A helix face rich in alanine gives a binder little to grip: the side chains at its center are just methyl groups, and the polar groups around them are already well served by water. That was the problem posed to a nanobody by this site on a Bifidobacterium protein, the bacterial SCP orthologue domain-containing protein.

Target sequence: MAVIRKTDIAAGMQAFDDWCAAAHALEGTVPRTQIAPQLPRPMMALAVRYSLHMLELKAPGPGVEVRVAPWGAIKILDGPASDPHNLTPPDVIELDPSVWLRVASGVTTWDEERAAGHITAVGERDDLSALLPLG

Starting nanobody: QVQLQESGGGLVQAGGSLRLSCAASGSITGNYMIGWYRQAPGKEREFVAAILSSGNTLYRDSVKGRFTISRDNAKNTVYLQMNSLKPEDTAVYYCAAIFMYSSGTDHYWGQGTQVTVSS

All contacts and binding effects here were estimated from modeled structures, with no experimental test. Numbering is sequential along each chain, rather than by an antibody scheme.

At the start, the nanobody's CDR2 gathered around target Asp18, its CDR3 lay against target Ala21 and His24, and CDR1 and the framework met target Ala25 and Leu26. Each variant was made from, and compared with, the best design up to that point, called the parent sequence.

L52F in CDR2 with T105V in CDR3 gave a poorer predicted binder. Leu52 had rested against target Asp18, and Thr105 against target His24. The variant could not be placed reliably, so its contacts were unknown, and neither substitution could be singled out.

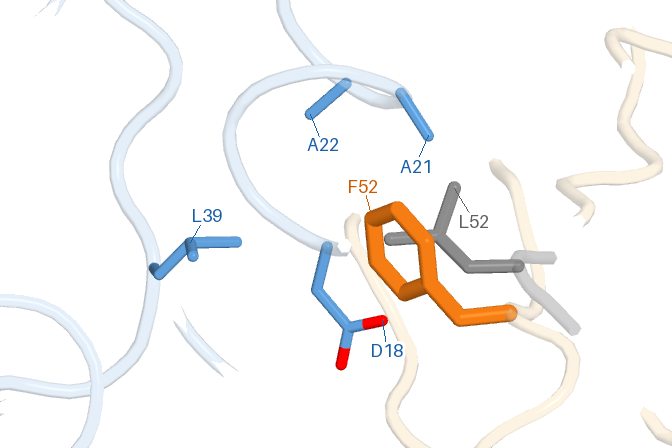
L52F is shown with the old side chain in gray, the new one in orange, and target Asp18, Ala21, Ala22 and Leu39 in blue. Here and below, any dashes link polar atoms that lie close in one sampled model; some don't hold up in repeat predictions, and the text doesn't count them.

M33F in CDR1 was expected to hurt badly. Met33 had packed against target Ala25, and with phenylalanine no dependable binding mode emerged. A rigid ring may not have fitted where a flexible chain could bend aside.

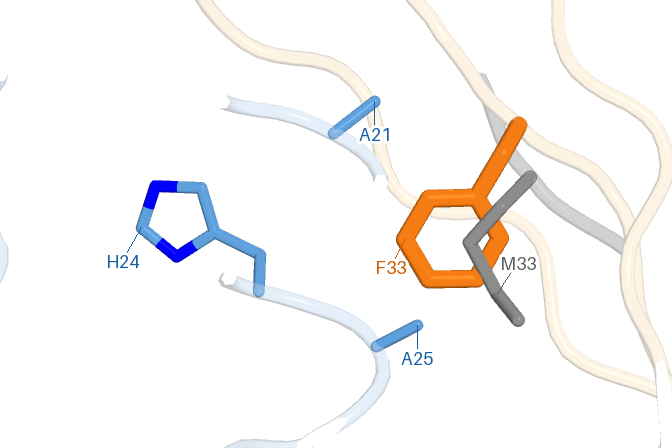
M33F is shown beside target Ala21, His24 and Ala25.

H107R in CDR3 produced a much better predicted binder and became the parent sequence. His107 had made no consistent contact, whereas arginine formed a hydrogen bond to the backbone of target His24 and a salt bridge with target Glu27. Its reach and positive charge probably both mattered, since the C-terminal end of a helix offers exposed carbonyls, here with a carboxylate nearby.

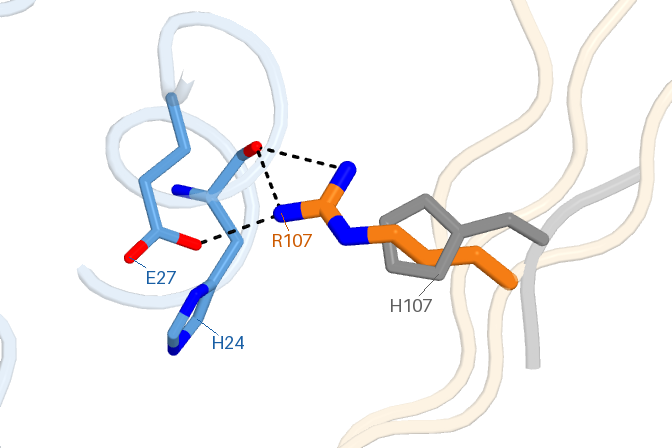
H107R is shown with target His24 and Glu27.

R107N, at the same position, was a far poorer predicted binder, with no trustworthy model of the complex. Asparagine can donate hydrogen bonds, but it cannot form the salt bridge with target Glu27 and was probably too short to reach the backbone of target His24.

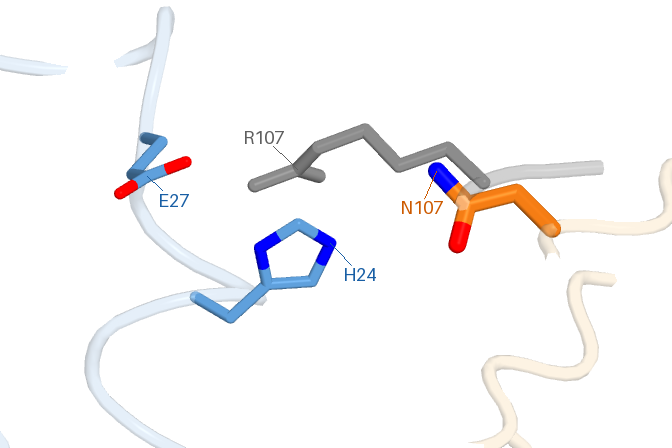
R107N appears alongside target His24 and Glu27.

Combining L52W in CDR2 with I98L in CDR3 was expected to hurt greatly. In the parent sequence, Leu52 touched target Asp18 and Ala21, and Ile98 touched target His24. The variant's placement was uncertain. Crowding by the large indole was plausible, though the altered branching at 98 could also have contributed.

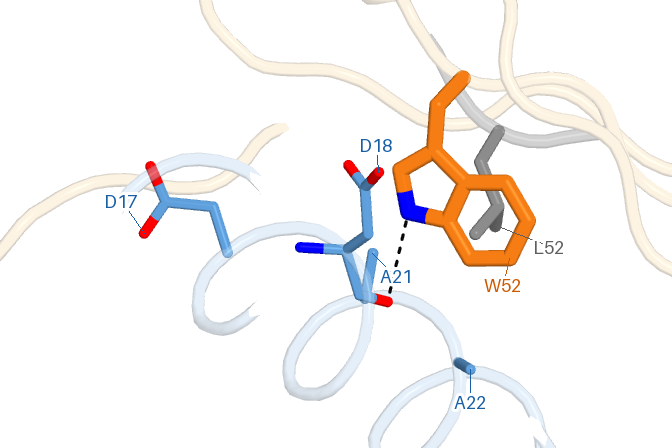
L52W is drawn with target Asp17, Asp18, Ala21 and Ala22.

The CDR2 pair S54N and N56Y made a poorer predicted binder. Position 54 kept its hydrogen bond to target Asp18, but position 56 lost its own, with the tyrosine lying against target Pro40 and Met43. Framework Phe47 also picked up target Thr29. The added packing apparently did not repay the lost polar contact.

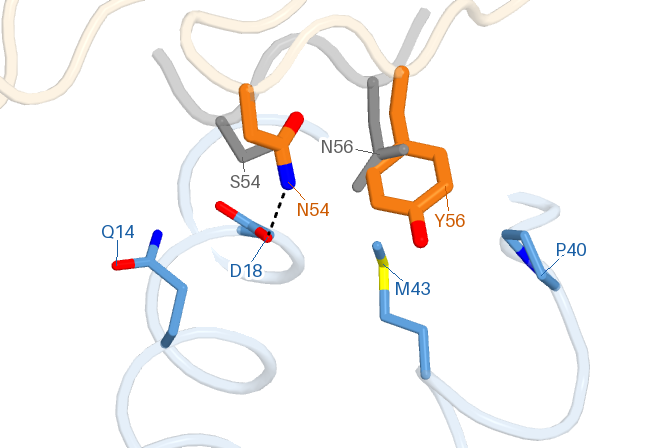
S54N and N56Y are shown among target Gln14, Asp18, Pro40 and Met43.

F99I and T105L, both in CDR3, were together expected to help, and both were carried forward. Neither residue at 99 made steady contact, while Leu105 offered target His24 a larger nonpolar surface than threonine had. Elsewhere, binder Leu52 gained target Ala22 and binder Met100 gained target Cys20, while binder Phe47 lost target Ala25. That suggested a small reseating, with the credit belonging to the pair.

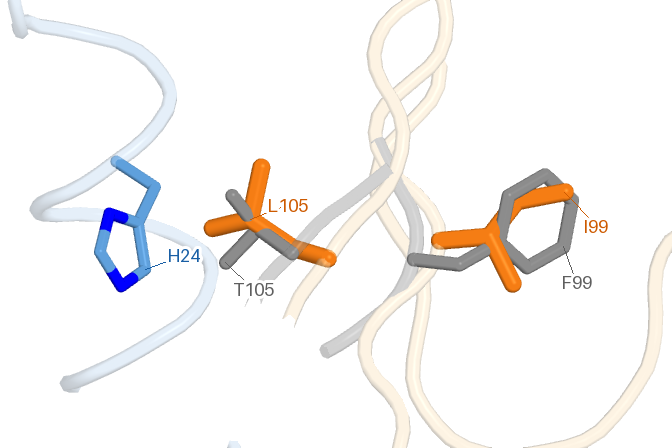
F99I and T105L are shown with target His24.

M100L with L105V, again in CDR3, yielded a poorer predicted binder. Leu100 held on to target Cys20 and Ala21 but no longer reached His24, which the binder's Val105 still touched. Shortening both side chains may have left the imidazole less well covered.

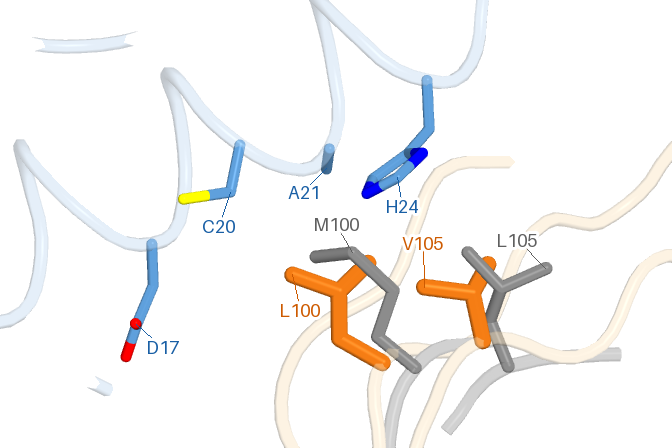
M100L and L105V appear with target Asp17, Cys20, Ala21 and His24.

Y32V in CDR1 was expected to hurt. Tyr32 had only grazed target Ala21, and valine made no steady contact. However, binder Asn31 also lost its packing against target Asp17, as did binder Asn56 against target Met43, so the tyrosine may have been supporting the surrounding loops.

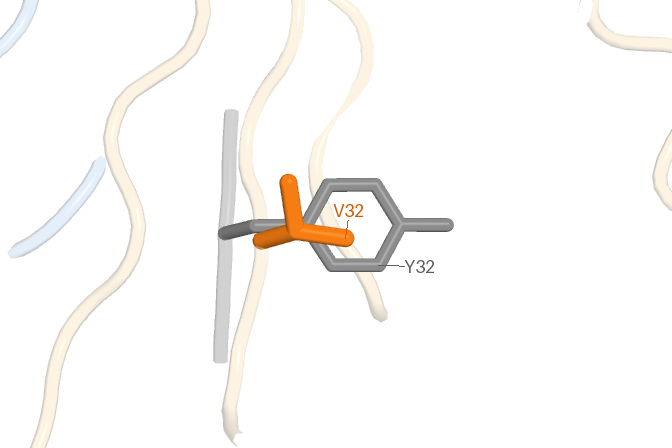
Y32V is shown with no target residue near enough to draw.

L105V alone gave a poorer predicted binder. Both residues touched target His24, so the contacts did not explain the difference, though leucine's longer reach may have given a closer fit. This substitution could therefore account for some or all of the loss when it was paired with M100L.

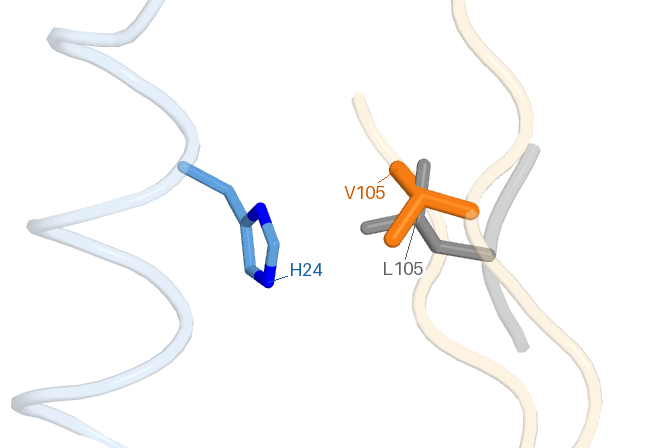
L105V is drawn next to target His24.

S54N together with L105N was expected to hurt severely. Ser54 had hydrogen-bonded to target Asp18 and Leu105 had covered target His24, but the variant found no convincing placement. A polar amide at 105 was a likely liability, although S54N was never examined alone.

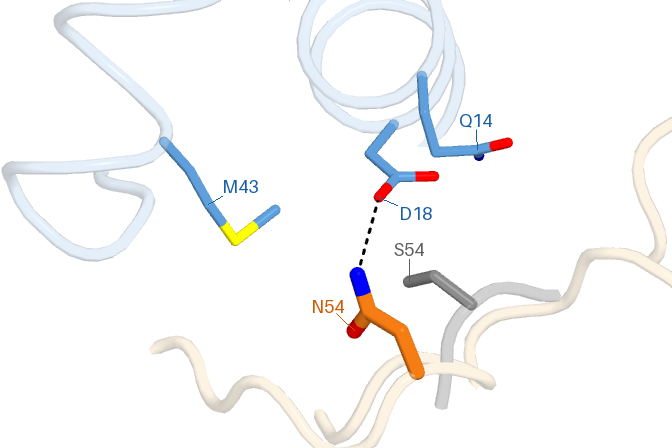
S54N is shown near target Gln14, Asp18 and Met43.

With I98Y in CDR3, the nanobody became a much poorer predicted binder. Ile98 had sat against target His24, and the new complex could not be modeled with confidence. There was probably too little room for a phenol ring so close to the helix.

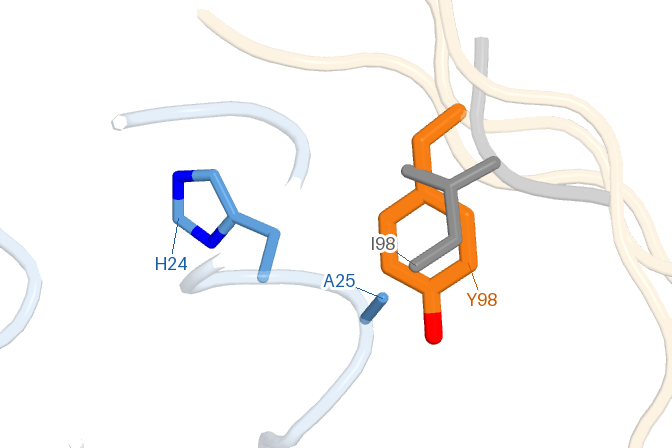
I98Y appears beside target His24 and Ala25.

M33A in CDR1 was expected to help and joined the parent sequence. Alanine touched target Ala21 where methionine had touched target Ala25, and binder Ile98 lost its contact with target His24. Alanine thus ranked above methionine, and methionine far above phenylalanine, suggesting that a small side chain here let the helix settle more comfortably.

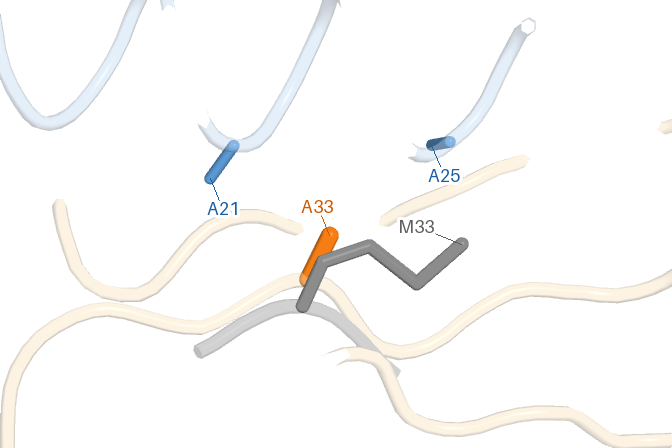
M33A is shown with target Ala21 and Ala25.

R107F in CDR3 resulted in a far poorer predicted binder, without a reliable bound arrangement. Phenylalanine could supply neither the hydrogen bond to the target's His24 backbone nor the salt bridge to its Glu27. Alongside histidine and asparagine, it pointed to a need for length and charge together.

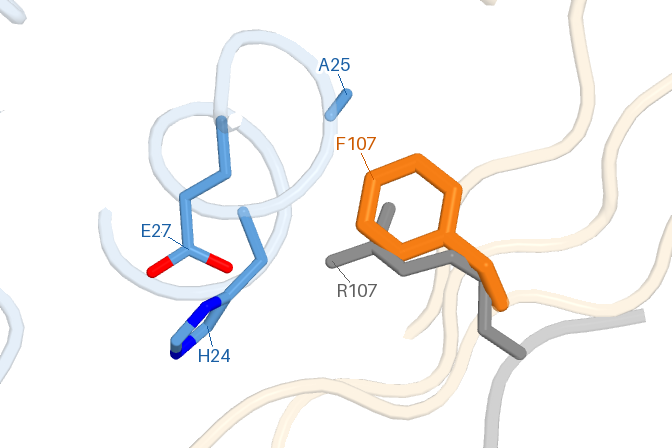
R107F is overlaid on the parent's pose, with target His24, Ala25 and Glu27.

L58I in CDR2 was expected to hurt substantially. Leu58 had packed against target Ala22 and Pro37, whereas isoleucine made no steady contact and the nanobody shifted on the target. Since the two residues are isomers, shape was the likely cause: isoleucine branches closer to the backbone.

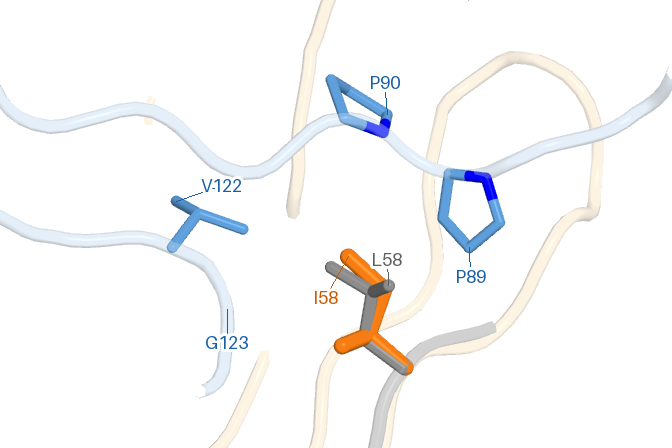
L58I is shown with the parent overlaid on the variant's pose, near target Pro89, Pro90, Val122 and Gly123.

S54R with N56D in CDR2 left predicted binding about the same, and the parent sequence was retained. Both original residues had hydrogen-bonded to target Asp18. Arg54 formed a salt bridge with it and a hydrogen bond to the backbone of target Gln14, packing against both. Asp56 touched target Pro40 and Met43 but put a negative charge near Asp18, so attraction and repulsion may have canceled.

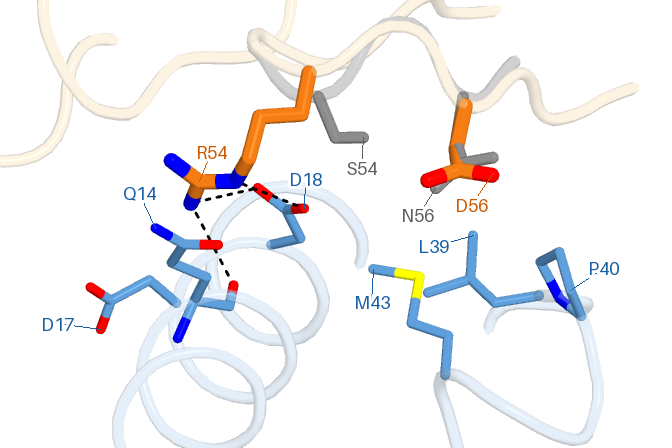
S54R and N56D are drawn among target Gln14, Asp17, Asp18, Leu39, Pro40 and Met43.

L52F in CDR2 plus Y101L in CDR3 made a much poorer predicted binder. Phe52 kept target Ala21 and Ala22 but lost Asp18, while binder Ala33 lost target Ala21 and binder Ile98 regained target His24. The ring may have nudged the helix out of place. Position 101 made no steady contact either way, but an effect on loop shape remained possible.

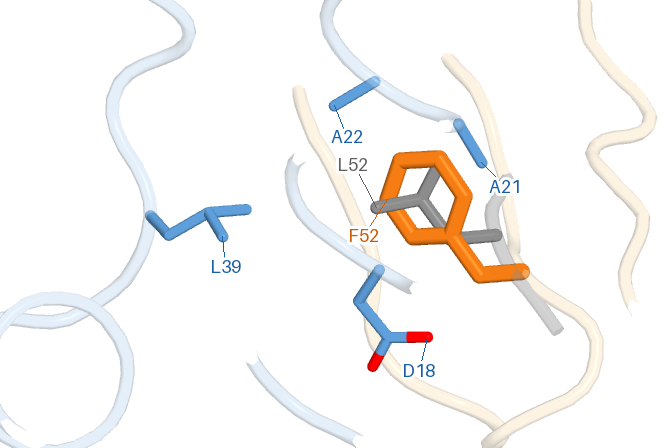
L52F appears with target Asp18, Ala21, Ala22 and Leu39.

The CDR3 substitutions I98K and M100N were expected to hurt a great deal. Ile98 had covered target Ala25, and Met100 had spanned target Cys20, Ala21 and His24. No credible complex emerged, perhaps because burying a charge and an amide against this largely nonpolar patch cost too much.

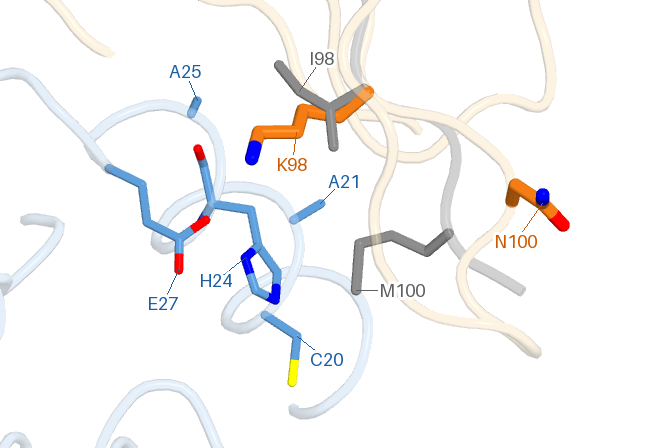
I98K and M100N are overlaid on the parent's pose, with target Cys20, Ala21, His24, Ala25 and Glu27.

The best design overall carried M33A, F99I, T105L and H107R. It was a far better predicted binder than the start, with a confidently modeled interface.

Final sequence: QVQLQESGGGLVQAGGSLRLSCAASGSITGNYAIGWYRQAPGKEREFVAAILSSGNTLYRDSVKGRFTISRDNAKNTVYLQMNSLKPEDTAVYYCAAIIMYSSGLDRYWGQGTQVTVSS

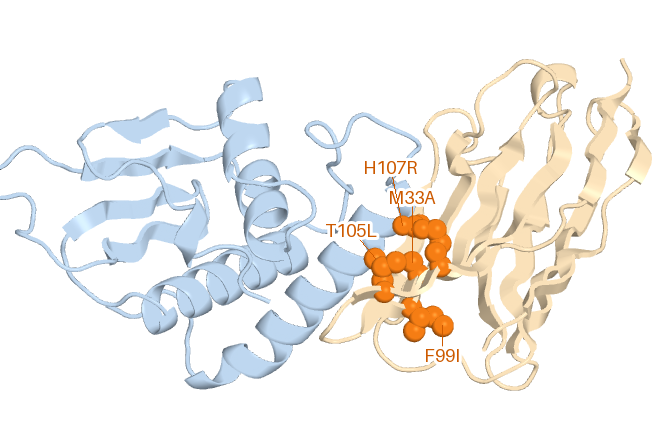
The final complex is shown with the target in pale blue, the binder in pale orange, and side chains that differ from the start as orange spheres.

For this target, the predictions favored a close-fitting aliphatic center with polar anchors at either end. One anchor was Arg107, reaching target Glu27 and the His24 backbone. The other was hydrogen bonding from Ser54 and Asn56 to target Asp18. Between them, the preferred binder had a small residue at 33, leucines at 52 and 58 over the target's alanines, Ile98 against target Ala25, and the long nonpolar Met100 and Leu105 around target His24. Tyr32 was worth keeping despite its slight contact, while binder Asn31, Tyr37 and Phe47 made contacts but were never varied.

The predictions disfavored aromatic rings at 33, 98 and 107, and beta-branched replacements for leucine at 58 and 105. On the weaker evidence of paired substitutions, they also argued against rings at 52, polar residues at 98, 100 and 105, and giving up the hydrogen bond from position 56 to target Asp18.